# Designing a minibinder against a CopG family transcriptional regulator

The target is a CopG family transcriptional regulator from Neisseriales.

Target sequence: MKPAFQHLATATLFALSTAAWAGPQATLYKSPGCGCCGEHARYLEQQGWQIRQIESNDMSAIKTRYGTAAAPSCHTLVVGKYAIEGHVPVAAIDKLLKQQPKNVKAISAPGMPANSPGMGPYTPGTIDVVAVDAAGKVKPWGKF

Starting binder sequence: DRRRRREFLRRMRRLYERARRIPDPEELLRYVLRLLEELIEYLEEARYAYEYLRRYPDPERALRYVESYYNFYKRRYRRQ

Predicted starting complex, target first:
């Protein structure tokens, strides 16, 4: 009886019990050459997100498909069944993903507002975020 | 390219500083809308701020858009 089998079994159990928690996975659509779009992706990656960036020469079609056209910004991020439009603070996205509202298709920080994440220093609590429903109606989501 | 970047930054600084000094909110909003519309030729993404601000007018948000573009490109070009 050799303890080598016990070491192998123990290592196998450890590997199974230490499966890493992966952060949210999302796809970011942007125009070629959008510098601020990449800075928002970097912000999310620093929060543990996994971002695949895709360039599109027709961002209007992307926004129509994902329901963000009524409150548009420079990029459209798709995570699960939701779209995140523009430089949205992670706290606003976390609220969306935790609450899973049925009547929301997207949240947006429309345009590229000052002090939003990826547009220079982020100032928490200063970014107005709106929600967009399936009919394109815009309502407040919060200030983040 | 360095010359174009410096010219863009000088233009953005002047425009931002003028917008900050407009005390009448309706005049500020008109000034920023005109500025954003012109800026689309240099920065296509400015059209989203222009379109949204036209539909949902807000003088404070208008000023924050101009501030955003000036501060972002000032930092970006300073590193180069």
């Amino acid at each position: 009886m050799k303890p080598a089998f016990q070491h192998l079994a123990t290592a196998t159990l450890f590997a199974l019990s230490t499966a890493a928690w992966a952060g949210p996975q999302a796809t970011l659509y942007k125009s070629p050459g959008c510098g601020c779009c990449g800075e928002h992706a970097r912000y999310l990656e620093q929060q543990g997100w996994q971002i695949r960036q895709i360039e599109s020469n027709d961002m209007s079609a992307i926004k129509t498909r994902y329901g963000t056209a009524a409150a548009p910004s420079c990029h459209t991020l798709v995570v699960g069944k939701y779209a995140i439009e523009g430089h949205v603070p992670v706290a606003a996205i976390d609220k969306l993903l935790k609450q899973q509202p049925k009547n929301v298709k997207a949240i947006s920080a429309p345009g590229m507002p000052a002090n939003s994440p990826g547009m220079g220093p982020y100032t928490p609590g200063t970014i107005d975020v709106v929600a967009v429903d399936a009919a394109g109606k815009v309502k407040p989501w919060g200030k983040f | 390219d360095r010359r174009r970047r410096r010219e863009f930054l000088r233009r953005m600084r002047r425009l931002y500083e003028r917008a900050r000094r407009i005390p009448d909110p309706e005049e500020l909003l008109r000034y920023v809308l005109r500025l954003l519309e012109e800026l689309i030729e240099y920065l296509e993404e400015a059209r989203y701020a222009y379109e949204y601000l036209r539909r949902y007018p807000d003088p404070e948000r208008a000023l924050r858009y101009v501030e955003s573009y000036y501060n972002f490109y000032k930092r970006r070009y300073r590193r180069q």

All structures and substitution effects here are inferred from computational predictions, not measured.

## Round 1

Binder Y52 rests against target A71, P72 and P110, while binder E51 grazes target P72. What does E51->K/Y52->R do?

Result: The pair is computed to be strongly unfavorable, and no reliable pose emerges. A tyrosine ring probably suits these prolines better than arginine, though the neighboring charge reversal may also matter. The starting design remains the parent sequence, the best so far, on which the next round builds.

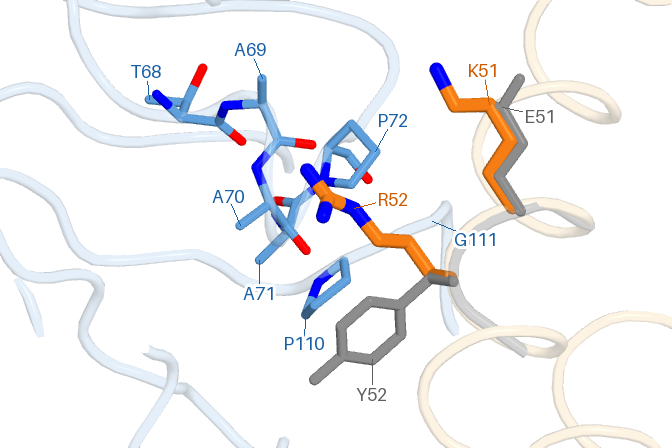
E51->K/Y52->R overlaid on the parent pose near target A71, P72 and P110, with old side chains gray, new ones orange and target residues blue. Dashes in these pictures mark polar contacts in a single prediction; the discussion ignores those that don't recur across predictions.

## Round 2

Binder Y48 lies against target K63, P72, S73 and C74. Binder Y56 touches target V138, and binder R64 hydrogen-bonds to the target's A114 backbone. How does Y48->F/Y56->N/R64->Q fare?

Result: It is computed to be highly unfavorable, leaving the binder's placement uncertain. Losing a hydroxyl, a ring and a positive charge together may disturb all three contact sites.

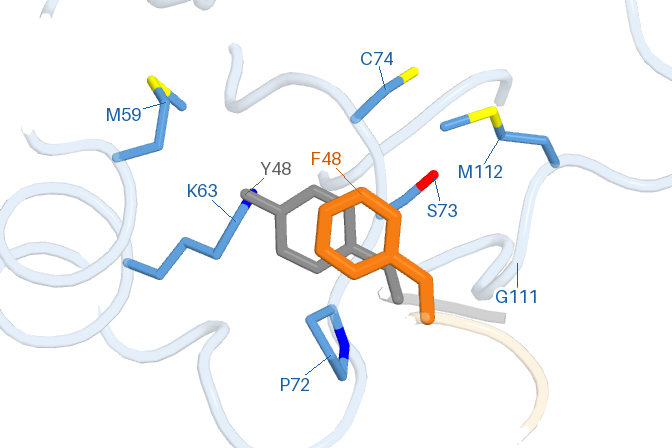
Y48->F beside target K63, P72, S73 and C74.

## Round 3

On binder helix 4, Y69 contacts target M112 and R76 just reaches target G35. What follows from Y69->V/R76->Y?

Result: This combination is computed to be favorable and becomes the parent sequence. Binder Y76 settles against target G35, while binder V69 only brushes target M119. Glycine leaves its backbone exposed, plausibly offering a ring somewhere to lie, but neither substitution is tested alone.

The pose also shifts. Binder E44 and R61 gain hydrogen bonds to target S31 and the P110 backbone, respectively, and binder Y52 trades target A71 for G111. Binder Y56 leaves target V138, and binder Y65 loses its bond to target P110.

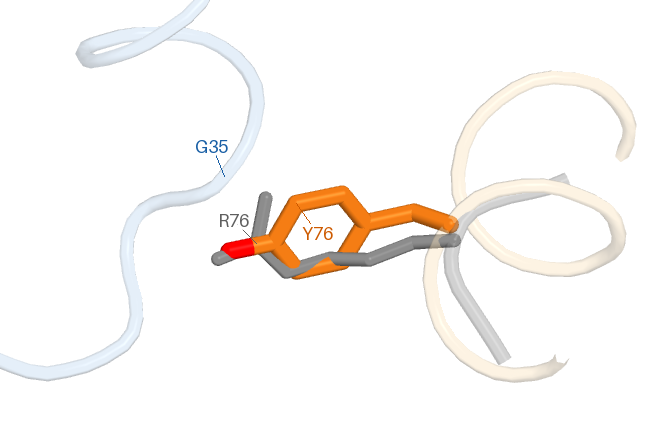
R76->Y beside target G35, with the old binder overlaid on the new pose.

## Round 4

Binder E45 meets target C34, C74 and M112, and binder F72 covers target G35, C36 and E39. Binder R61 hydrogen-bonds to the backbone of target P110 and G111 and touches P113. What is the effect of E45->R/R61->G/F72->L?

Result: The computed effect is severely unfavorable, with no dependable pose. Charge reversal, the removal of hydrogen-bond donors and the loss of a ring could each contribute.

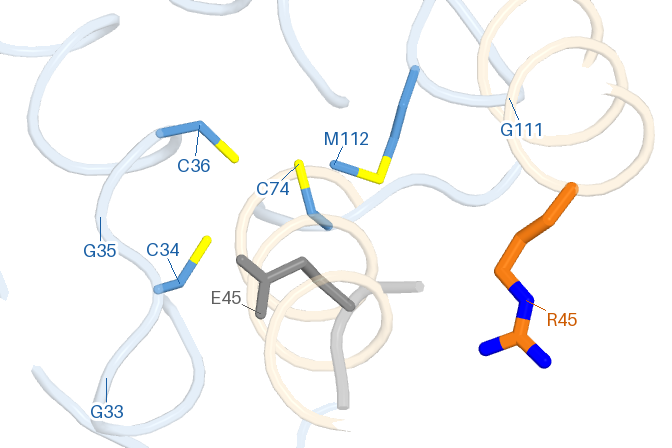
E45->R overlaid on the parent pose near target C34, C74 and M112.

## Round 5

Binder E45 sits against target C34, C74 and M112, and binder Y76 against target G35. Does E45->W/Y76->H help or hurt?

Result: These substitutions are computed to be very unfavorable, and the complex cannot be placed with confidence. Tryptophan may be too bulky beside the cysteines, and histidine may cover the glycine less well.

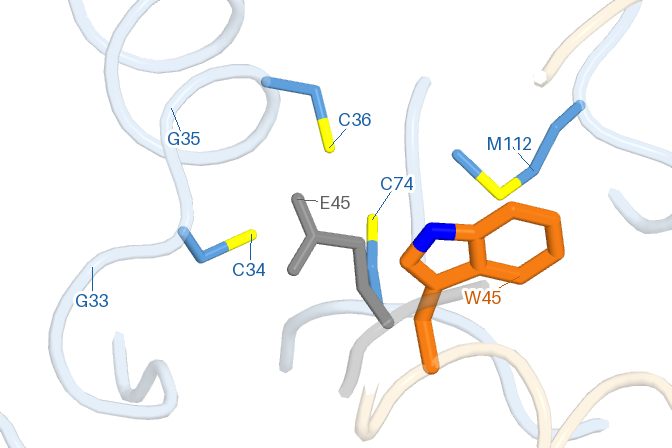
E45->W among target C34, C36, C74 and M112.

## Round 6

Binder Y52 leans on target P110 and G111, whose backbone also accepts hydrogen bonds from binder R61. What happens with Y52->R/R61->M?

Result: A strongly unfavorable outcome is computed, without a trustworthy pose. Methionine cannot donate arginine's hydrogen bonds and the tyrosine ring is gone, so this target loop probably loses two supports at once.

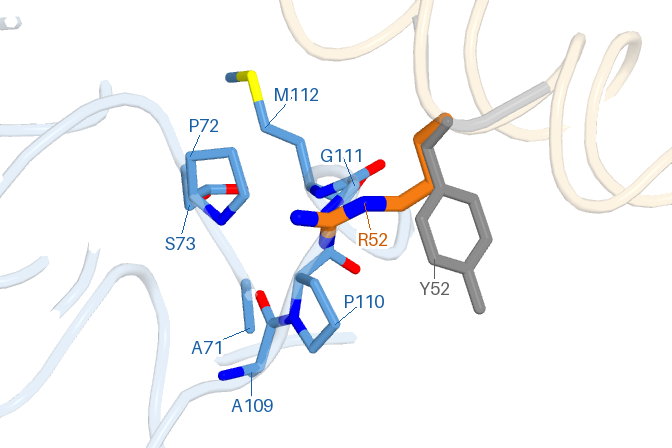
Y52->R overlaid on the parent pose near target P72, P110 and G111.

## Round 7

Binder R61 engages target P110, G111 and P113, whereas binder R64 only skims target A114. How does R61->I/R64->K compare with the parent sequence?

Result: It is computed to be unfavorable by a wide margin. Binder I61 holds no lasting contact, binder K64 grazes target M112, and binder S68 loses a hydrogen bond to the target's M119 backbone. Since lysine keeps the charge at a marginal position, losing R61 is the likelier cause.

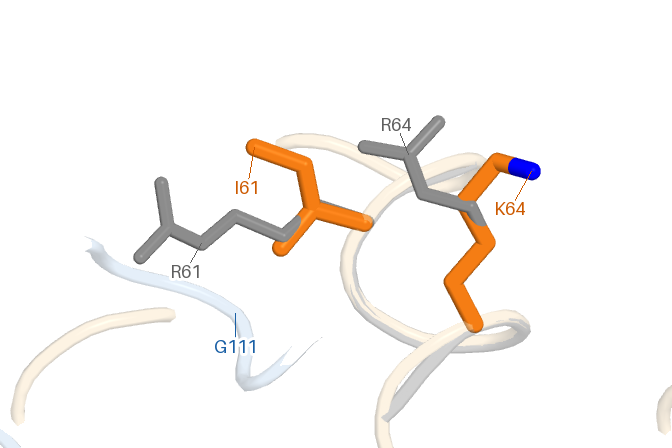
R61->I/R64->K near target G111, with the old binder overlaid on the new pose.

## Round 8

Binder Y65 lies against target M112 and M119, while binder R47 and R75 have no consistent target partner. What does R47->K/Y65->D/R75->W bring?

Result: Together they are computed to be favorable, and all three enter the parent sequence. Binder D65 contacts target M112 and P113 and hydrogen-bonds to the A114 backbone. Binder W75 reaches target E39, while binder K47 stays free.

Binder A49 now meets target M112, and binder V69 and F72 meet target M119, although binder E45 leaves target C74 and binder R61 loses its bond to target G111. The short aspartate may accept a backbone hydrogen bond while letting its neighbors close around the methionines. Tryptophan's added surface could also explain the gain.

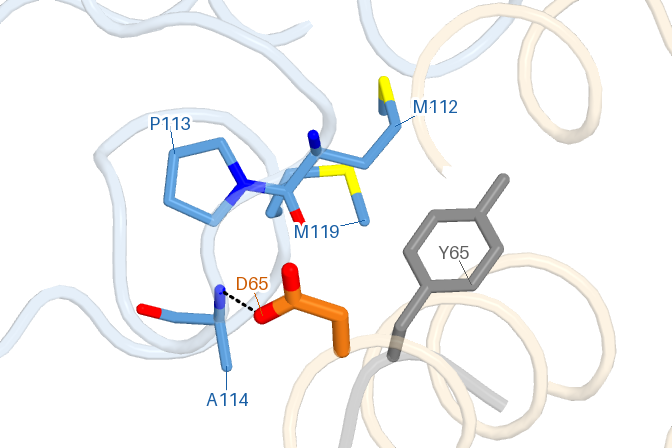
Y65->D beside target M112, P113, A114 and M119.

## Round 9

Binder E7 and V32, on helices 1 and 2, make no sustained target contact. What comes of E7->R/V32->S?

Result: The change is computed to be unfavorable. Neither new residue engages the target, yet binder E44, A49 and D65 lose contacts with target S31, M112 and P113, respectively. Direct contacts do not explain this; serine might weaken the binder's own helix packing.

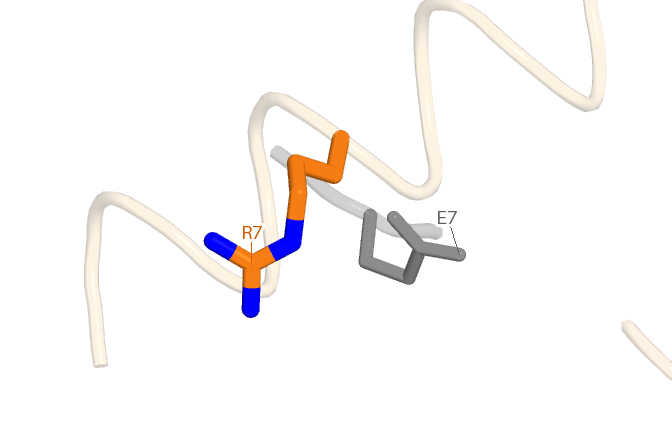
E7->R with the old binder overlaid on the new pose and no target residue near enough to draw.

## Round 10

Binder L43, in the loop before helix 3, has no regular target contact, and binder E44 hydrogen-bonds to target S31. How does L43->D/E44->P turn out?

Result: Its computed effect is sharply unfavorable. Neither new residue holds the target, and binder E45, D65 and S68 lose their respective links to target C36, P113 and M119. Proline removes the hydrogen-bonding side chain, and either substitution may reshape the start of the helix.

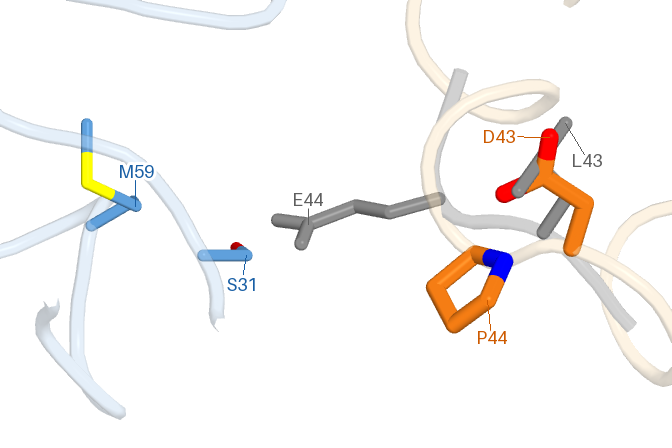
L43->D/E44->P near target S31 and M59.

## Round 11

Binder S68 touches target A114 and hydrogen-bonds to the M119 backbone, while binder L35 and L43 lack stable target contacts. What does L35->A/L43->D/S68->G do?

Result: The trio is computed to be unfavorable. Binder G68 only brushes target M112, P113, A114 and M119, binder D43 grazes target M112, and binder A35 stays uninvolved. The pose shifts, moving binder A49 from target M112 to G111. Losing serine's hydroxyl is a plausible cause, though the leucines may support the fold.

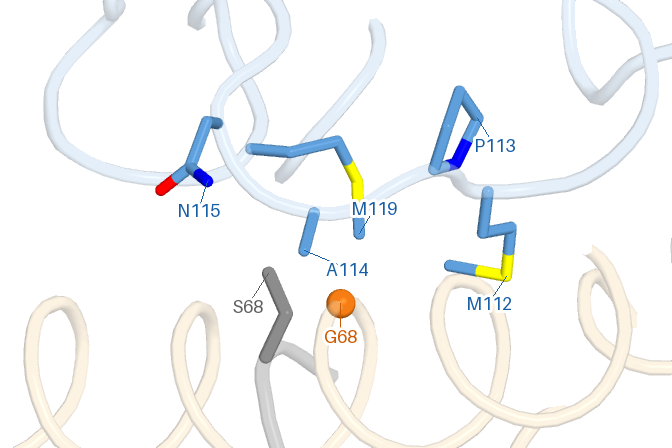
S68->G beside target M112, A114 and M119.

## Round 12

Binder Y48 spans target K63, P72, S73 and C74. Binder D65 touches target M112 and P113 and bonds to the A114 backbone. What is expected of Y48->R/D65->Q?

Result: This variant is computed to be highly unfavorable. Binder R48 retains only target C74, while binder Q65 touches target G111 and bonds to the M112 backbone. Binder R61 loses its bond to target P110. Arginine probably replaces the ring poorly, especially near a lysine, and new contacts from binder E44 and E45 apparently cannot compensate.

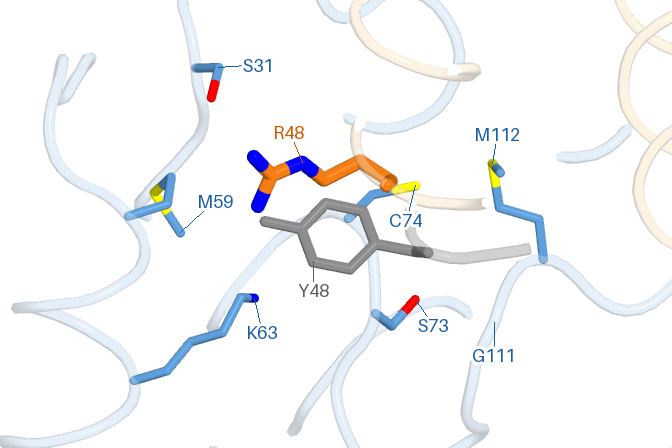
Y48->R near target K63, S73 and C74.

## Round 13

Binder P23 and V32 have no persistent target partners, while binder S68 engages target A114 and M119. What follows from P23->R/V32->S/S68->G?

Result: An unfavorable effect is computed. Binder R23 and S32 remain unengaged, G68 makes only glancing contacts, and the pose shifts, costing binder E44 its bond to target S31. The resemblance to round 11 suggests that S68 helps position helix 4, but V32->S also appears in unfavorable round 9.

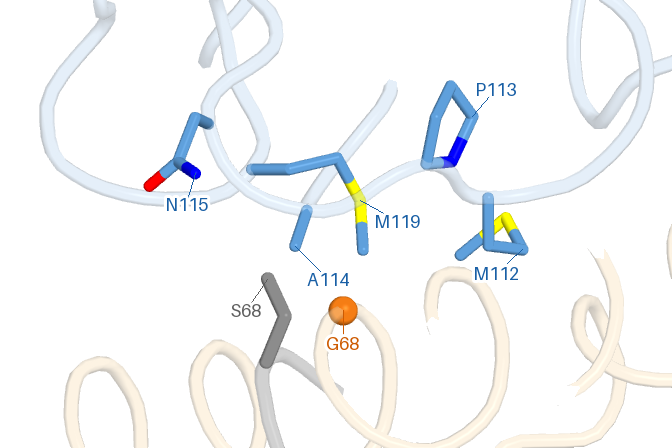
S68->G near target P113, A114, N115 and M119.

## Round 14

Binder E45 contacts target C34, C36 and M112. One helical turn along, binder Y48 covers target K63 and P72 through C74. How does E45->M/Y48->S fare?

Result: The pair is computed to be severely unfavorable and yields no credible pose. Serine is probably too small to replace the ring, and methionine lacks a carboxylate that may suit position 45.

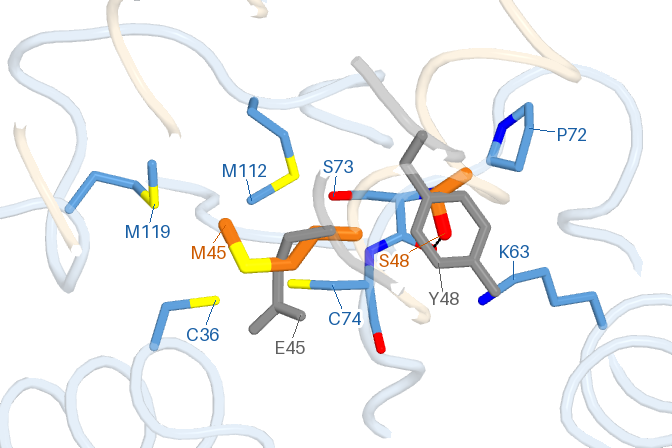
E45->M/Y48->S near target C36, K63, P72, C74 and M112.

## Round 15

Binder R61 bonds to the target's P110 backbone and rests on P113, while binder D1 and P23 have no firm target contact. What does D1->G/P23->R/R61->V do?

Result: It is computed to be unfavorable. None of the new residues engages the target. Binder E45 replaces E44 in bonding to target S31, and binder K47 bonds to target S60, but binder Y48 leaves target C74. Valine's inability to replace arginine's backbone bond is the likeliest explanation.

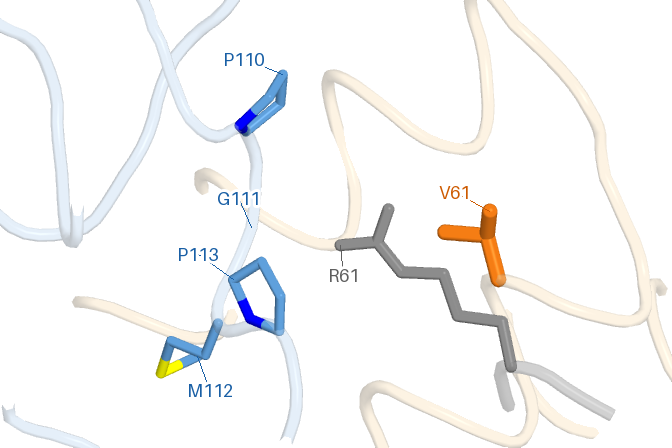
R61->V beside target P110, G111, M112 and P113.

## Round 16

Binder E45 touches target C34, C36 and M112, binder Y52 touches target P110 and G111, and binder Y76 touches target G35. What happens with E45->L/Y52->Q/Y76->L?

Result: The computed outcome is strongly unfavorable, with the pose unresolved. Two rings that lie against glycines disappear along with a charge, and any of these losses could be responsible.

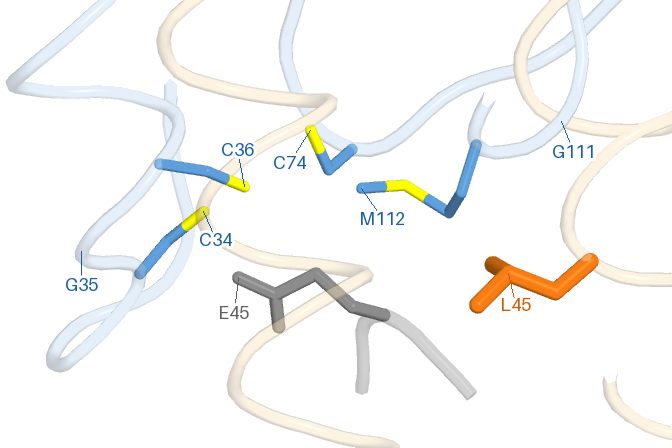
E45->L overlaid on the parent pose near target C34, C36 and M112.

## Round 17

Binder R61 hydrogen-bonds to the target backbone at P110. Binder Y73 does so at target G35 and C36, also lying against that glycine. What is the effect of R61->P/Y73->D?

Result: Together these are computed to be very unfavorable, and no reliable arrangement is found. Backbone bonds at two separate sites are presumably lost, and proline may distort helix 4.

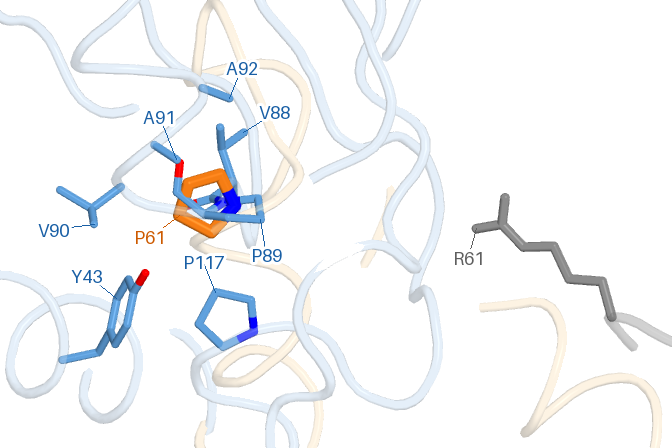
R61->P overlaid on the parent pose, with target Y43, V88 through A92 and P117 drawn.

## Round 18

Binder E44 bonds to target S31, binder Y48 covers target K63 and P72 through C74, and binder F72 bridges target G35, C36, E39 and M119. How does E44->Q/Y48->W/F72->E turn out?

Result: The set is computed to be highly unfavorable, giving no convincing pose. Glutamate at position 72 may repel target E39, and tryptophan may not fit the tyrosine's site.

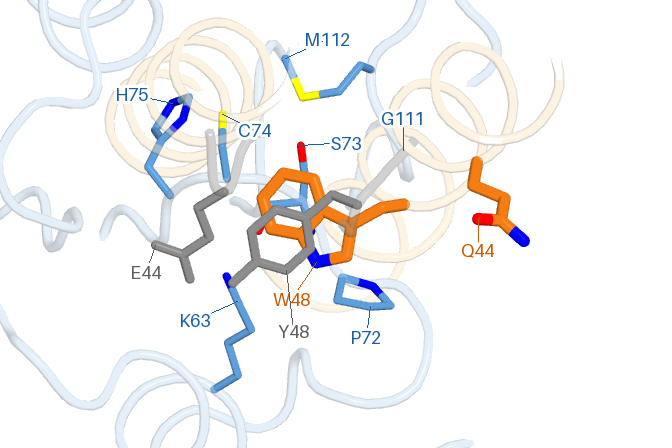
E44->Q/Y48->W overlaid on the parent pose near target K63, P72, S73 and C74.

## Round 19

Binder E45 reaches target C34, C36 and M112, while binder Y73 bonds to the backbone of target G35 and C36. What comes of E45->D/Y73->E?

Result: A sharply unfavorable effect is computed. Binder D45 touches only target C74, and binder E73 finds no lasting partner. Binder E44 and A49 also lose target S31 and M112, respectively. Aspartate may be too short, and charged glutamate cannot donate a hydrogen bond as tyrosine can.

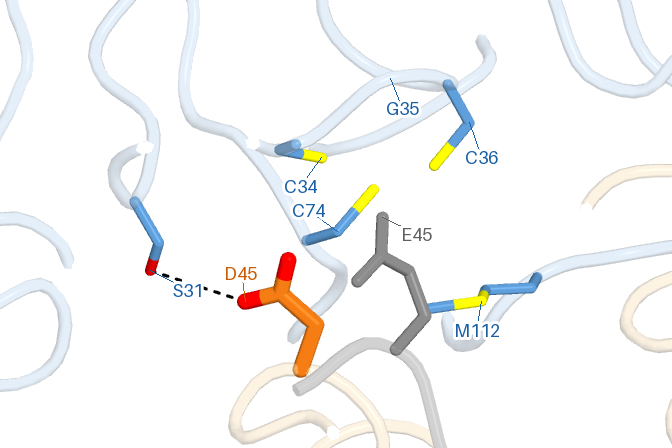
E45->D among target C34, C36, C74 and M112.

## What this target wants from a binder

The best design comes from round 8 and carries R47->K/Y65->D/Y69->V/R75->W/R76->Y. It is computed to be favorable relative to the start, with a confidently predicted interface.

Final binder sequence: DRRRRREFLRRMRRLYERARRIPDPEELLRYVLRLLEELIEYLEEAKYAYEYLRRYPDPERALRDVESVYNFYKWYYRRQ

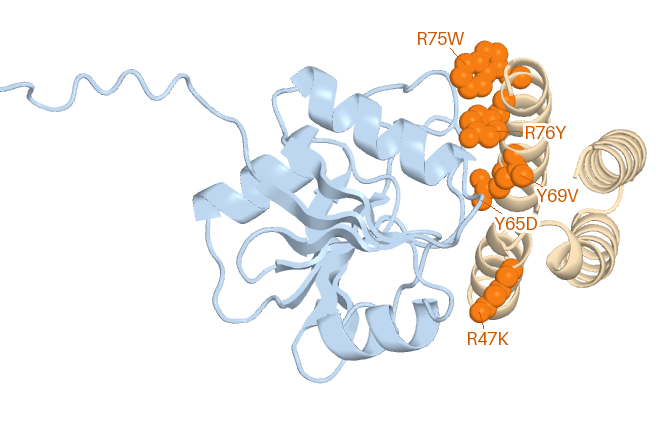
The final complex, with the target pale blue, the binder pale orange and side chains that differ from the start as orange spheres.

The predictions favor an interface carried by binder helices 3 and 4, though every round combines substitutions, so individual preferences are inferences. On helix 3, they favor E44 bonding to target S31, E45 reaching target C34, C36 and M112, and a small A49 against that methionine. Tyrosines at binder positions 48 and 52 cover the surfaces around target P72 and P110.

On helix 4, they favor polar side chains that bond to exposed target backbone: binder R61, D65 and S68 to target P110, A114 and M119, respectively, and binder Y73 to target G35 and C36. A compact binder V69 meets target M119, while the rings of binder F72, W75 and Y76 cover the patch formed by target G35, C36 and E39.

The predictions disfavor variants that replace binder E45, Y48 or R61, even with similar residues at 45 and 48, or that strip the rings from positions 52, 72, 73 and 76. They also argue against glycine or proline at the hydrogen-bonding positions, and against assuming that substitutions outside the interface are harmless.